Interviewer: The target is a head-tail adaptor protein from Alphaproteobacteria: MSRQHPISARRHRITLMGEERTQGAGGRTFQHMPIIADVWAAAEGEAASSQTAGGQALLASARFITGYDKSYLKARFLDWRGIRYRVTNVKATGVDDRQIEISARQIA

The starting design is a 72-residue minibinder: DRPLSRDELNYLSFRENMRAELREMLEELRELESSGQSPEAMKKIEADIASIPEIMRKEREEFEARMREAAQ

Predicted starting complex, target first:
């Protein structure tokens, strides 16, 4: 029986964004999300958690795999197919850490 | 005509974000004025608004420096 990794050949376009904060004199935090890169990624775990009735929707989660670039480790948000996600984890992975795995959860 | 660079897109996005923050703060101030409540909260919002020009100036200088480095 051959071992075939079910590596998706599909490529998804995502925009990786960081997070910068500046504090005003009255204590307000001004946040913005600078673009790090637009990248091609494999997407896994795209299936949304089932939504609960009554408006307590579970937000979709996704995992992305892209090529390694150290700047991607700074990703805190991403856009995919017009939907914004908060990055929950970023790590180097794969053989010899040549890939970046990004876990993210949809924002509202 | 040409595509904007990453630095240019980020600078424009920063400016739009700051304009949106200013609009939100002015709305909050109007709401507090109409209710007659919390002079301390109003003072903090006013201080935040007053800090925007310096925040914008510093970011513009950083952007201009990045553009000079990109050009050599």
């Amino acid at each position: 029986m051959s071992r075939q990794h079910p590596i998706s050949a599909r490529r998804h376009r995502i925009t990786l964004m960081g997070e910068e904060r500046t504090q005003g004199a009255g204590g307000r935090t001004f946040q913005h999300m600078p673009i790090i890169a637009d990248v091609w990624a494999a997407a896994e775990g795209e299936a949304a958690s089932s939504q609960t009735a009554g408006g307590q929707a579970l937000l979709a989660s996704a995992r992305f795999i892209t090529g390694y670039d150290k700047s991607y480790l700074k990703a805190r948000f991403l856009d995919w197919r017009g939907i914004r996600y908060r990055v929950t984890n970023v790590k180097a992975t794969g053989v010899d850490d040549r890939q970046i795995e990004i876990s993210a959860r949809q924002i509202a | 005509d040409r595509p904007l660079s990453r630095d240019e897109l980020n600078y424009l996005s920063f400016r739009e974000n700051m304009r949106a923050e200013l609009r939100e703060m002015l709305e909050e101030l109007r709401e507090l004025e109409s209710s007659g409540q919390s002079p301390e909260a109003m003072k903090k919002i006013e201080a935040d608004i007053a800090s925007i020009p310096e925040i914008m100036r510093k970011e513009r200088e950083e952007f201009e420096a990045r553009m000079r480095e990109a050009a050599q």

Where do they meet?

Designer: Two binder helices lie against the target's stretch from E20 to I36, mostly strand, with loops at A25–G26 and P34–I35. All structures and effects here are computed predictions, and real binding may differ. Each mutant is compared with the reference, the best binder so far.

Interviewer: Binder R6 and N10 touch target I35, K44 touches G26, and D48 hydrogen-bonds to the target backbone from A25 to R28. Does combining R6P, N10D, K44S and D48S cost us binding?

Designer: Yes, predicted binding falls sharply, and no reliable pose emerges. Serine may be too short to replace D48's hydrogen bonds, but any of these mutations could contribute.

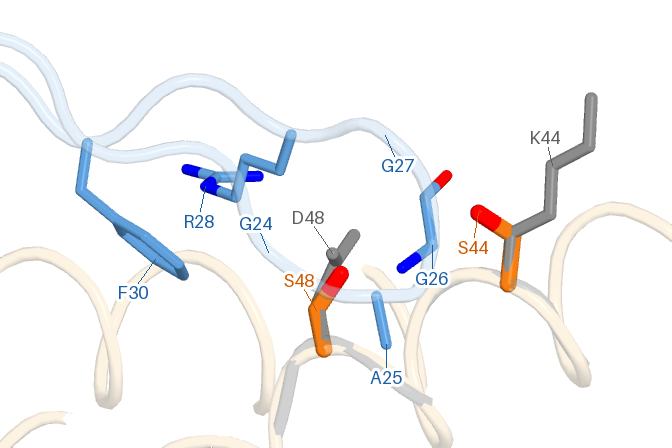
D48S and K44S overlaid on the reference pose near target G24–R28 and F30, with old side chains gray, new ones orange and target residues blue. Here and below, any dashes link polar atoms that lie close in one sampled model; some don't hold up in repeat predictions, and the text doesn't count them.

Interviewer: Binder S34 has no consistent target contact. Is S34A enhancing, neutral or detrimental?

Designer: Neutral in the prediction. Alanine makes no consistent contact either.

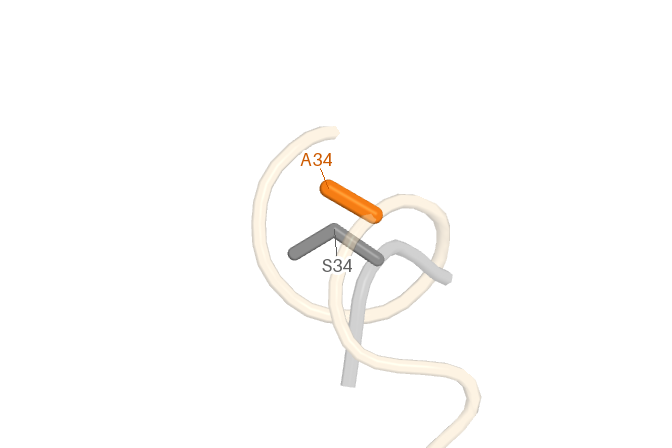
S34A, with no target residue close enough to show.

Interviewer: Binder R6 meets target I35, and K44 meets G26. E21 and M25 both touch R28 and F30, with E21 forming a salt bridge to R28. What happens with R6L, E21A, M25L and K44A?

Designer: Predicted binding stays put. The packing survives and binder I52 now reaches F30, but E21's and E24's salt bridges to R28 disappear. Gains and losses may cancel.

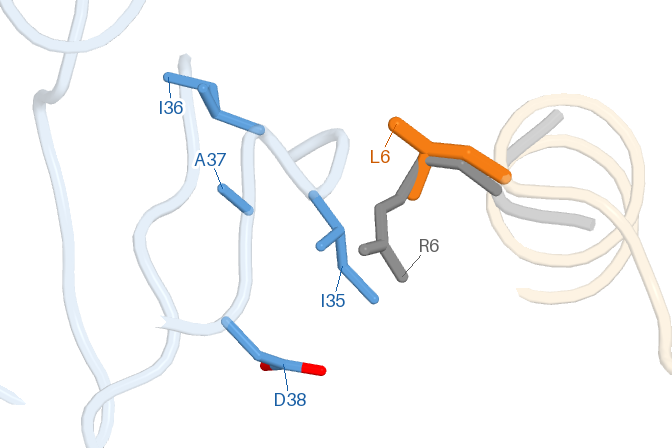
R6L beside target I35–D38.

Interviewer: Binder N17 hydrogen-bonds to the backbone of target Q31. Is the N17L mutant a stronger binder or a weaker one?

Designer: A stronger one, as modelled, so it becomes the reference. Leucine rests against target H32, and binder S13 gains a hydrogen bond to that histidine. Covering the ring with a nonpolar side chain seems worth more than the old hydrogen bond.

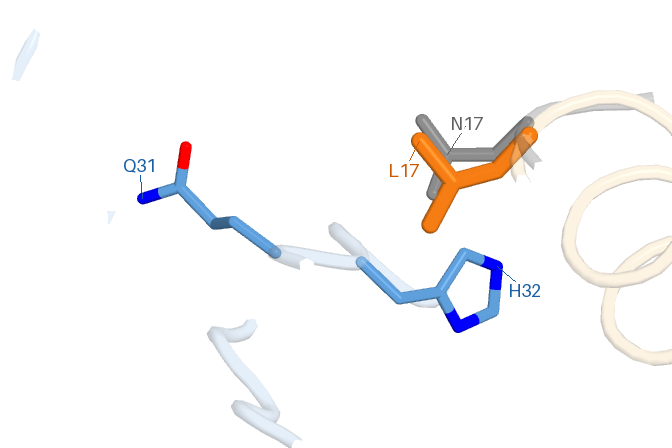
N17L beside target Q31 and H32.

Interviewer: Binder R6 touches target I35 and I36, N10 hydrogen-bonds with H32 and I35, F14 lies against H32, and K44 grazes G26. Is a mutant with R6L, N10M, F14S and K44Y predicted to bind more strongly?

Designer: No, it appears far weaker, without a dependable pose. Methionine lacks N10's polar amide and serine lacks F14's ring, plausible losses that this mutant cannot separate.

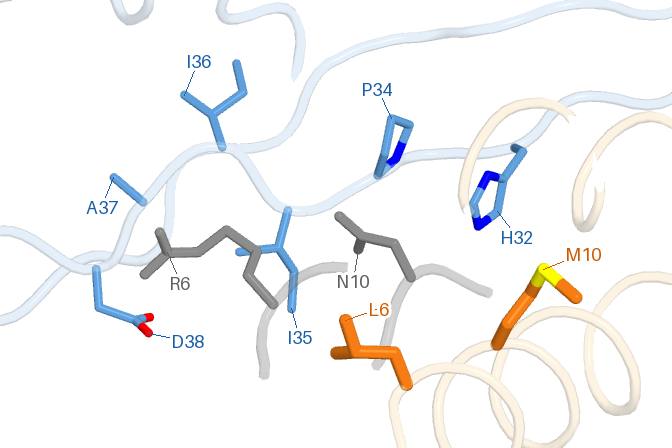
N10M and R6L overlaid on the reference pose near target H32 and P34–D38.

Interviewer: Binder R6 again touches target I35 and I36, L9 has no regular partner, M25 lies against R28 and F30, and K44 grazes G26. Does combining R6L, L9I, M25L and K44A cost anything?

Designer: No, it gains predicted binding, and all four mutations join N17L in the reference. L6 sits against I35, which I9 brushes. L25 keeps methionine's partners, A44 meets G26, and binder I52 reaches F30. Better nonpolar packing is a likely reason, though no single mutation can take the credit. The earlier, similar combination lacked L9I and N17L and gave up E21.

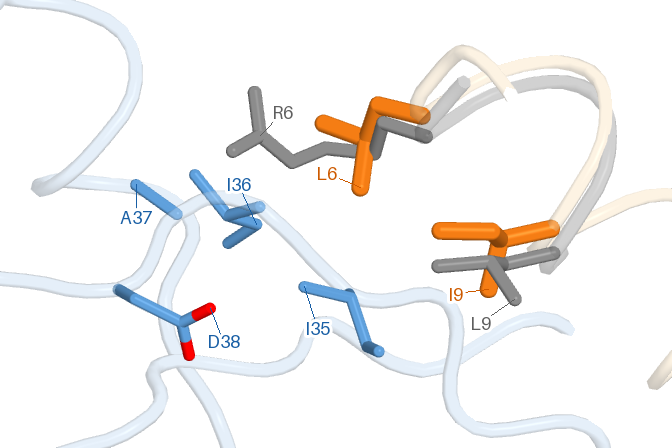
R6L and L9I near target I35–D38.

Interviewer: Binder L25 lies against target R28 and F30. How would you classify L25Y?

Designer: Strongly detrimental, by the prediction. Tyrosine keeps R28 but loses F30. Binder E21's salt bridge and D48's hydrogen bond to R28 also go, as does F14's backbone bond to H32. The rigid ring probably fits poorly where leucine and methionine fit.

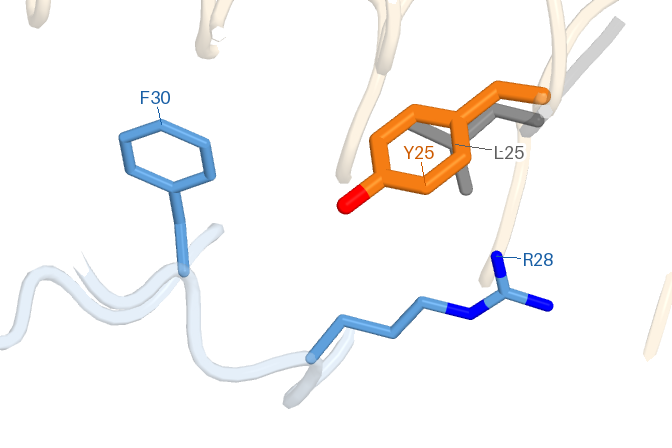
L25Y beside target R28 and F30.

Interviewer: Binder L6 touches target I35, S13 hydrogen-bonds to H32, L25 meets R28 and F30, and I55 meets T22 and F30. Suppose we introduce L6R, S13E, L25E and I55V?

Designer: Predicted binding decreases steeply, and the placement becomes uncertain. A charge beside F30 and a shorter residue at 55 could both spoil the packing around that ring.

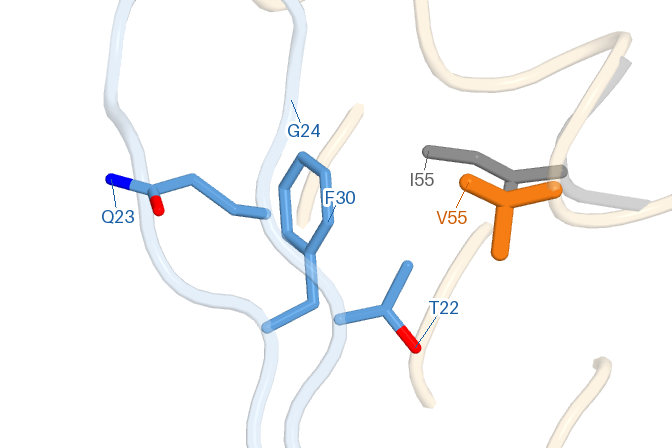
I55V overlaid on the reference pose near target T22–G24 and F30.

Interviewer: Take binder L6 alone, resting on target I35. Is L6A stronger or weaker?

Designer: Much weaker, in the model. Alanine has no lasting target contact. Leucine and arginine both reach I35, so side-chain length seems to matter here.

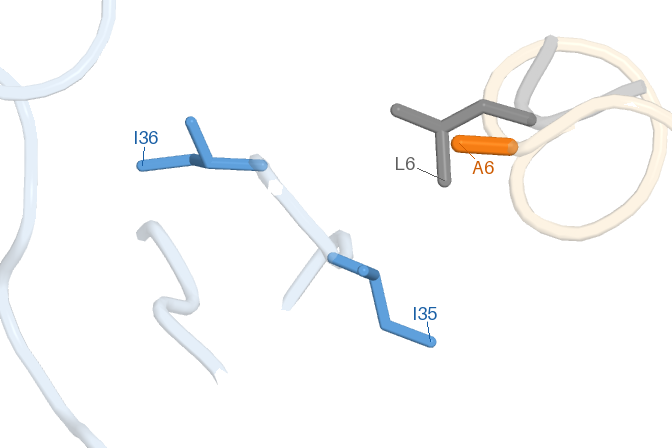
L6A near target I35 and I36.

Interviewer: Binder A47 touches target A25. Is A47Q predicted to bind more strongly?

Designer: No, it appears comparable. Glutamine still touches A25, and its extra length apparently adds nothing useful.

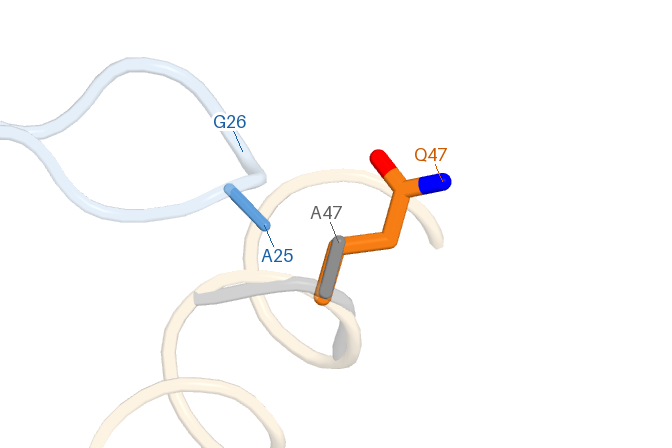
A47Q beside target A25 and G26.

Interviewer: Binder S13 hydrogen-bonds to target H32. Does S13E cost us anything?

Designer: Yes, predicted binding drops. Glutamate only skims H32 and I35, and both serine's hydrogen bond and binder F14's backbone bond to H32 vanish. A short polar group probably suits this spacing better.

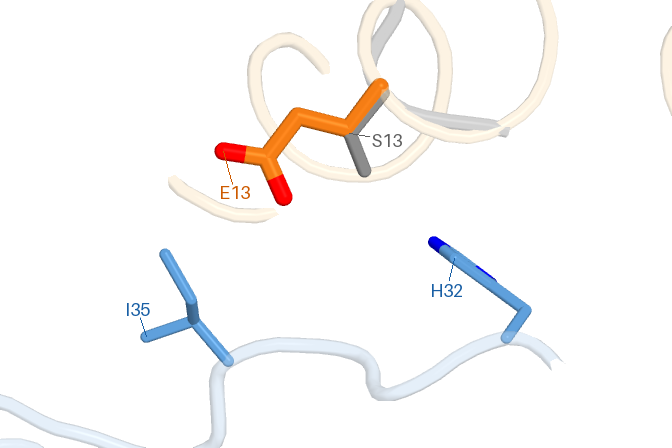
S13E beside target H32 and I35.

Interviewer: Binder I9 brushes target I35, S13 bonds to H32, E21 pairs with R28, and E24 just reaches that arginine. How do you classify I9V, S13M, E21K and E24R together?

Designer: Highly detrimental as computed, with no convincing pose. Positive charges facing R28 would be expected to repel it, though losing serine's hydroxyl may also matter.

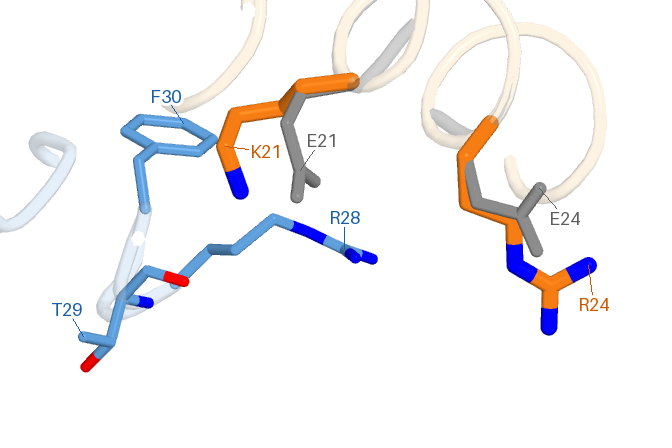
E21K and E24R overlaid on the reference pose near target R28–F30.

Interviewer: Binder E28 forms a salt bridge with target R28. What happens with E28Q?

Designer: Predicted binding holds steady. Glutamine hardly contacts R28, and binder N10 loses its backbone bond to H32. This salt bridge looks dispensable, perhaps because E21 also pairs with the arginine.

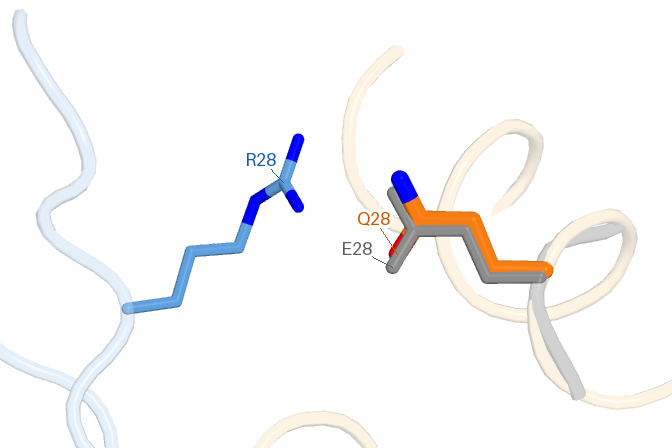
E28Q beside target R28.

Interviewer: Binder N10 bonds with target H32 and I35, L17 covers H32, A47 touches A25, and D48 holds the A25–R28 backbone. With N10V, L17S, A47N and D48Q, is the mutant stronger or weaker?

Designer: Far weaker by prediction, and it finds no trustworthy pose. Hydrogen bonding at both ends of the site is probably disturbed, along with packing on H32, so the blame cannot be assigned.

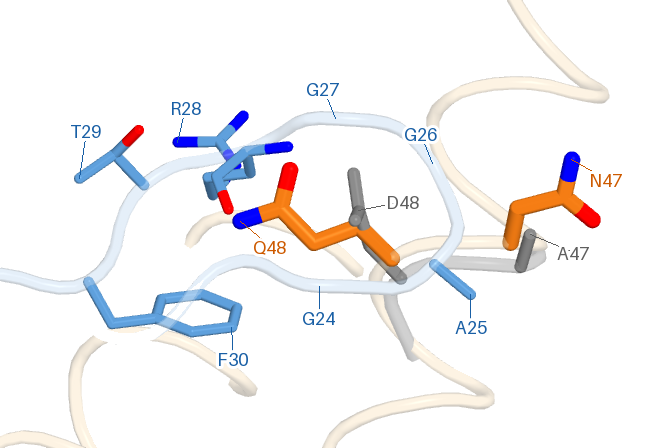
D48Q and A47N overlaid on the reference pose near target G24–F30.

Interviewer: Binder F14 meets target H32, E21 pairs with R28, A44 touches G26, and I55 touches T22 and F30. Is a mutant with F14Y, E21R, A44I and I55V predicted to bind more strongly?

Designer: No, it appears much weaker and sits elsewhere. Y14 contacts target N89 and K91, V55 touches N89, and I44 has no stable partner. R21 bonds to the V87 backbone but lies near the like-charged R76. Repulsion from R28 may help dislodge it from the original site.

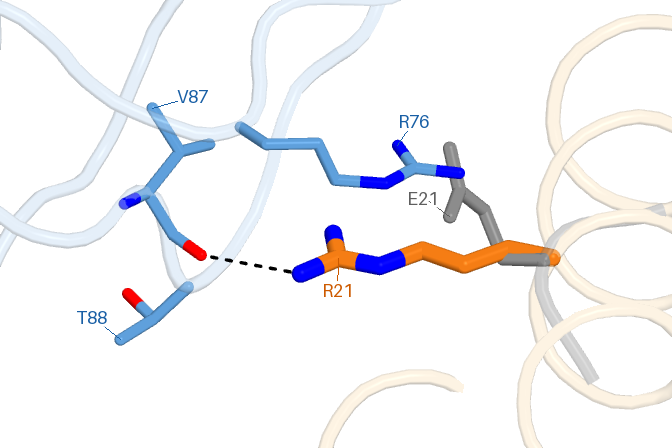
E21R near target R76, V87 and T88, with the reference binder overlaid on the mutant's pose.

Interviewer: Binder A44 touches target G26. Does A44K cost us binding?

Designer: No cost is predicted. Lysine also touches G26, which suggests K44A contributed little to the earlier gain.

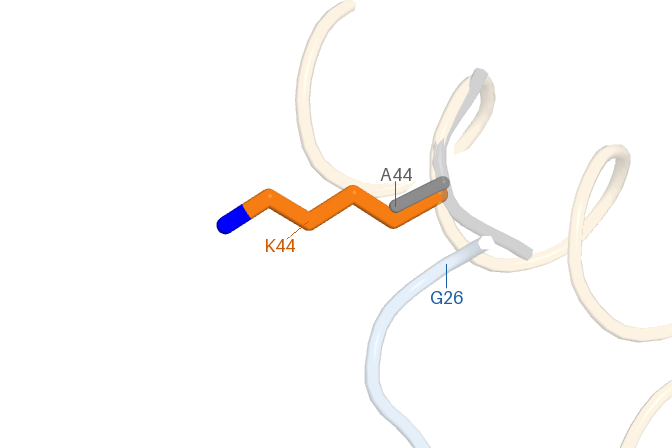
A44K beside target G26.

Interviewer: Binder L6 meets target I35, E21 and L25 both meet R28 and F30, and M42 has no regular contact. How would you classify L6I, E21A, L25A and M42I?

Designer: Detrimental, as modelled. I6 retains I35, A21 retains F30, and I42 stays clear. But binder A25 loses F30 and only grazes R28, while E21's salt bridge, F14's backbone bond to H32 and A44's contact with G26 disappear. D48 gains a salt bridge to R28, apparently too little to compensate.

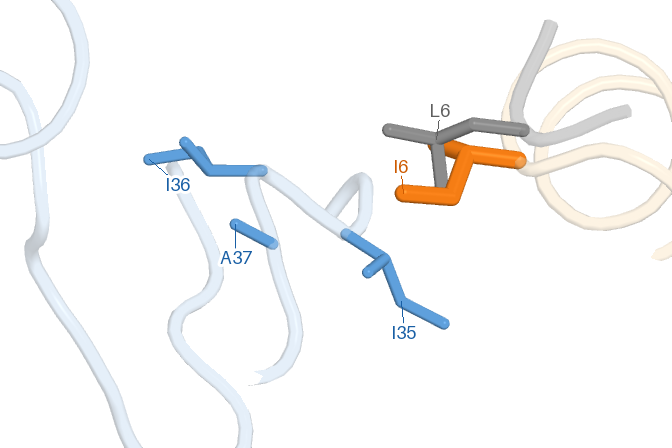
L6I beside target I35–A37.

Interviewer: Binder L6 touches target I35, S13 bonds to H32, L25 meets R28 and F30, and S51 hydrogen-bonds to the backbone of target A25. What if we introduce L6I, S13H, L25D and S51V?

Designer: Expected binding decreases greatly, with no settled pose. Both serine hydroxyls go, and aspartate puts a charge beside F30. Any of those could hurt.

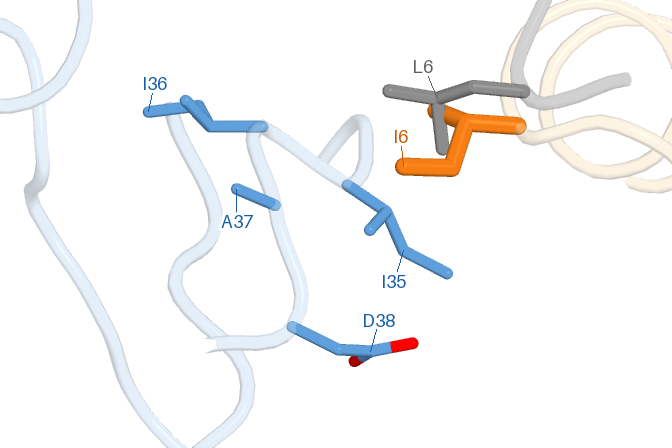
L6I overlaid on the reference pose near target I35–D38.

Interviewer: Which design comes out best overall?

Designer: The reference carrying R6L, L9I, N17L, M25L and K44A. It is predicted to bind far better than the start, with a confidently modelled interface: DRPLSLDEINYLSFRELMRAELRELLEELRELESSGQSPEAMKAIEADIASIPEIMRKEREEFEARMREAAQ

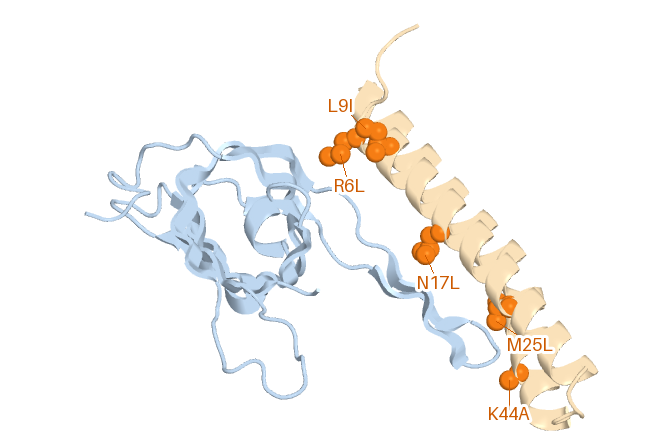
The final complex, with the target pale blue, the binder pale orange and side chains that differ from the start as orange spheres.

Interviewer: What does this target want from a binder?

Designer: The predictions favor nonpolar packing around target I35, H32 and F30. Binder position 6 needs enough length to reach I35, as leucine has. Around H32, they favor leucine at 17 and a small hydrogen-bonding serine at 13, alongside F14. At 25, a medium nonpolar side chain such as leucine suits F30, which M18, I52 and I55 also surround.

Binder N10, D48 and S51 hydrogen-bond to the target backbone, and E21 pairs with R28. They look worth keeping, although they change only in combination with other mutations. Binder positions 28, 34, 44 and 47 tolerate the single mutations tried.

The predictions argue against alanine at 6, glutamate at 13 and tyrosine at 25. Less certainly, they also disfavor a tiny or acidic residue at 25 and positive charges facing the target's R28.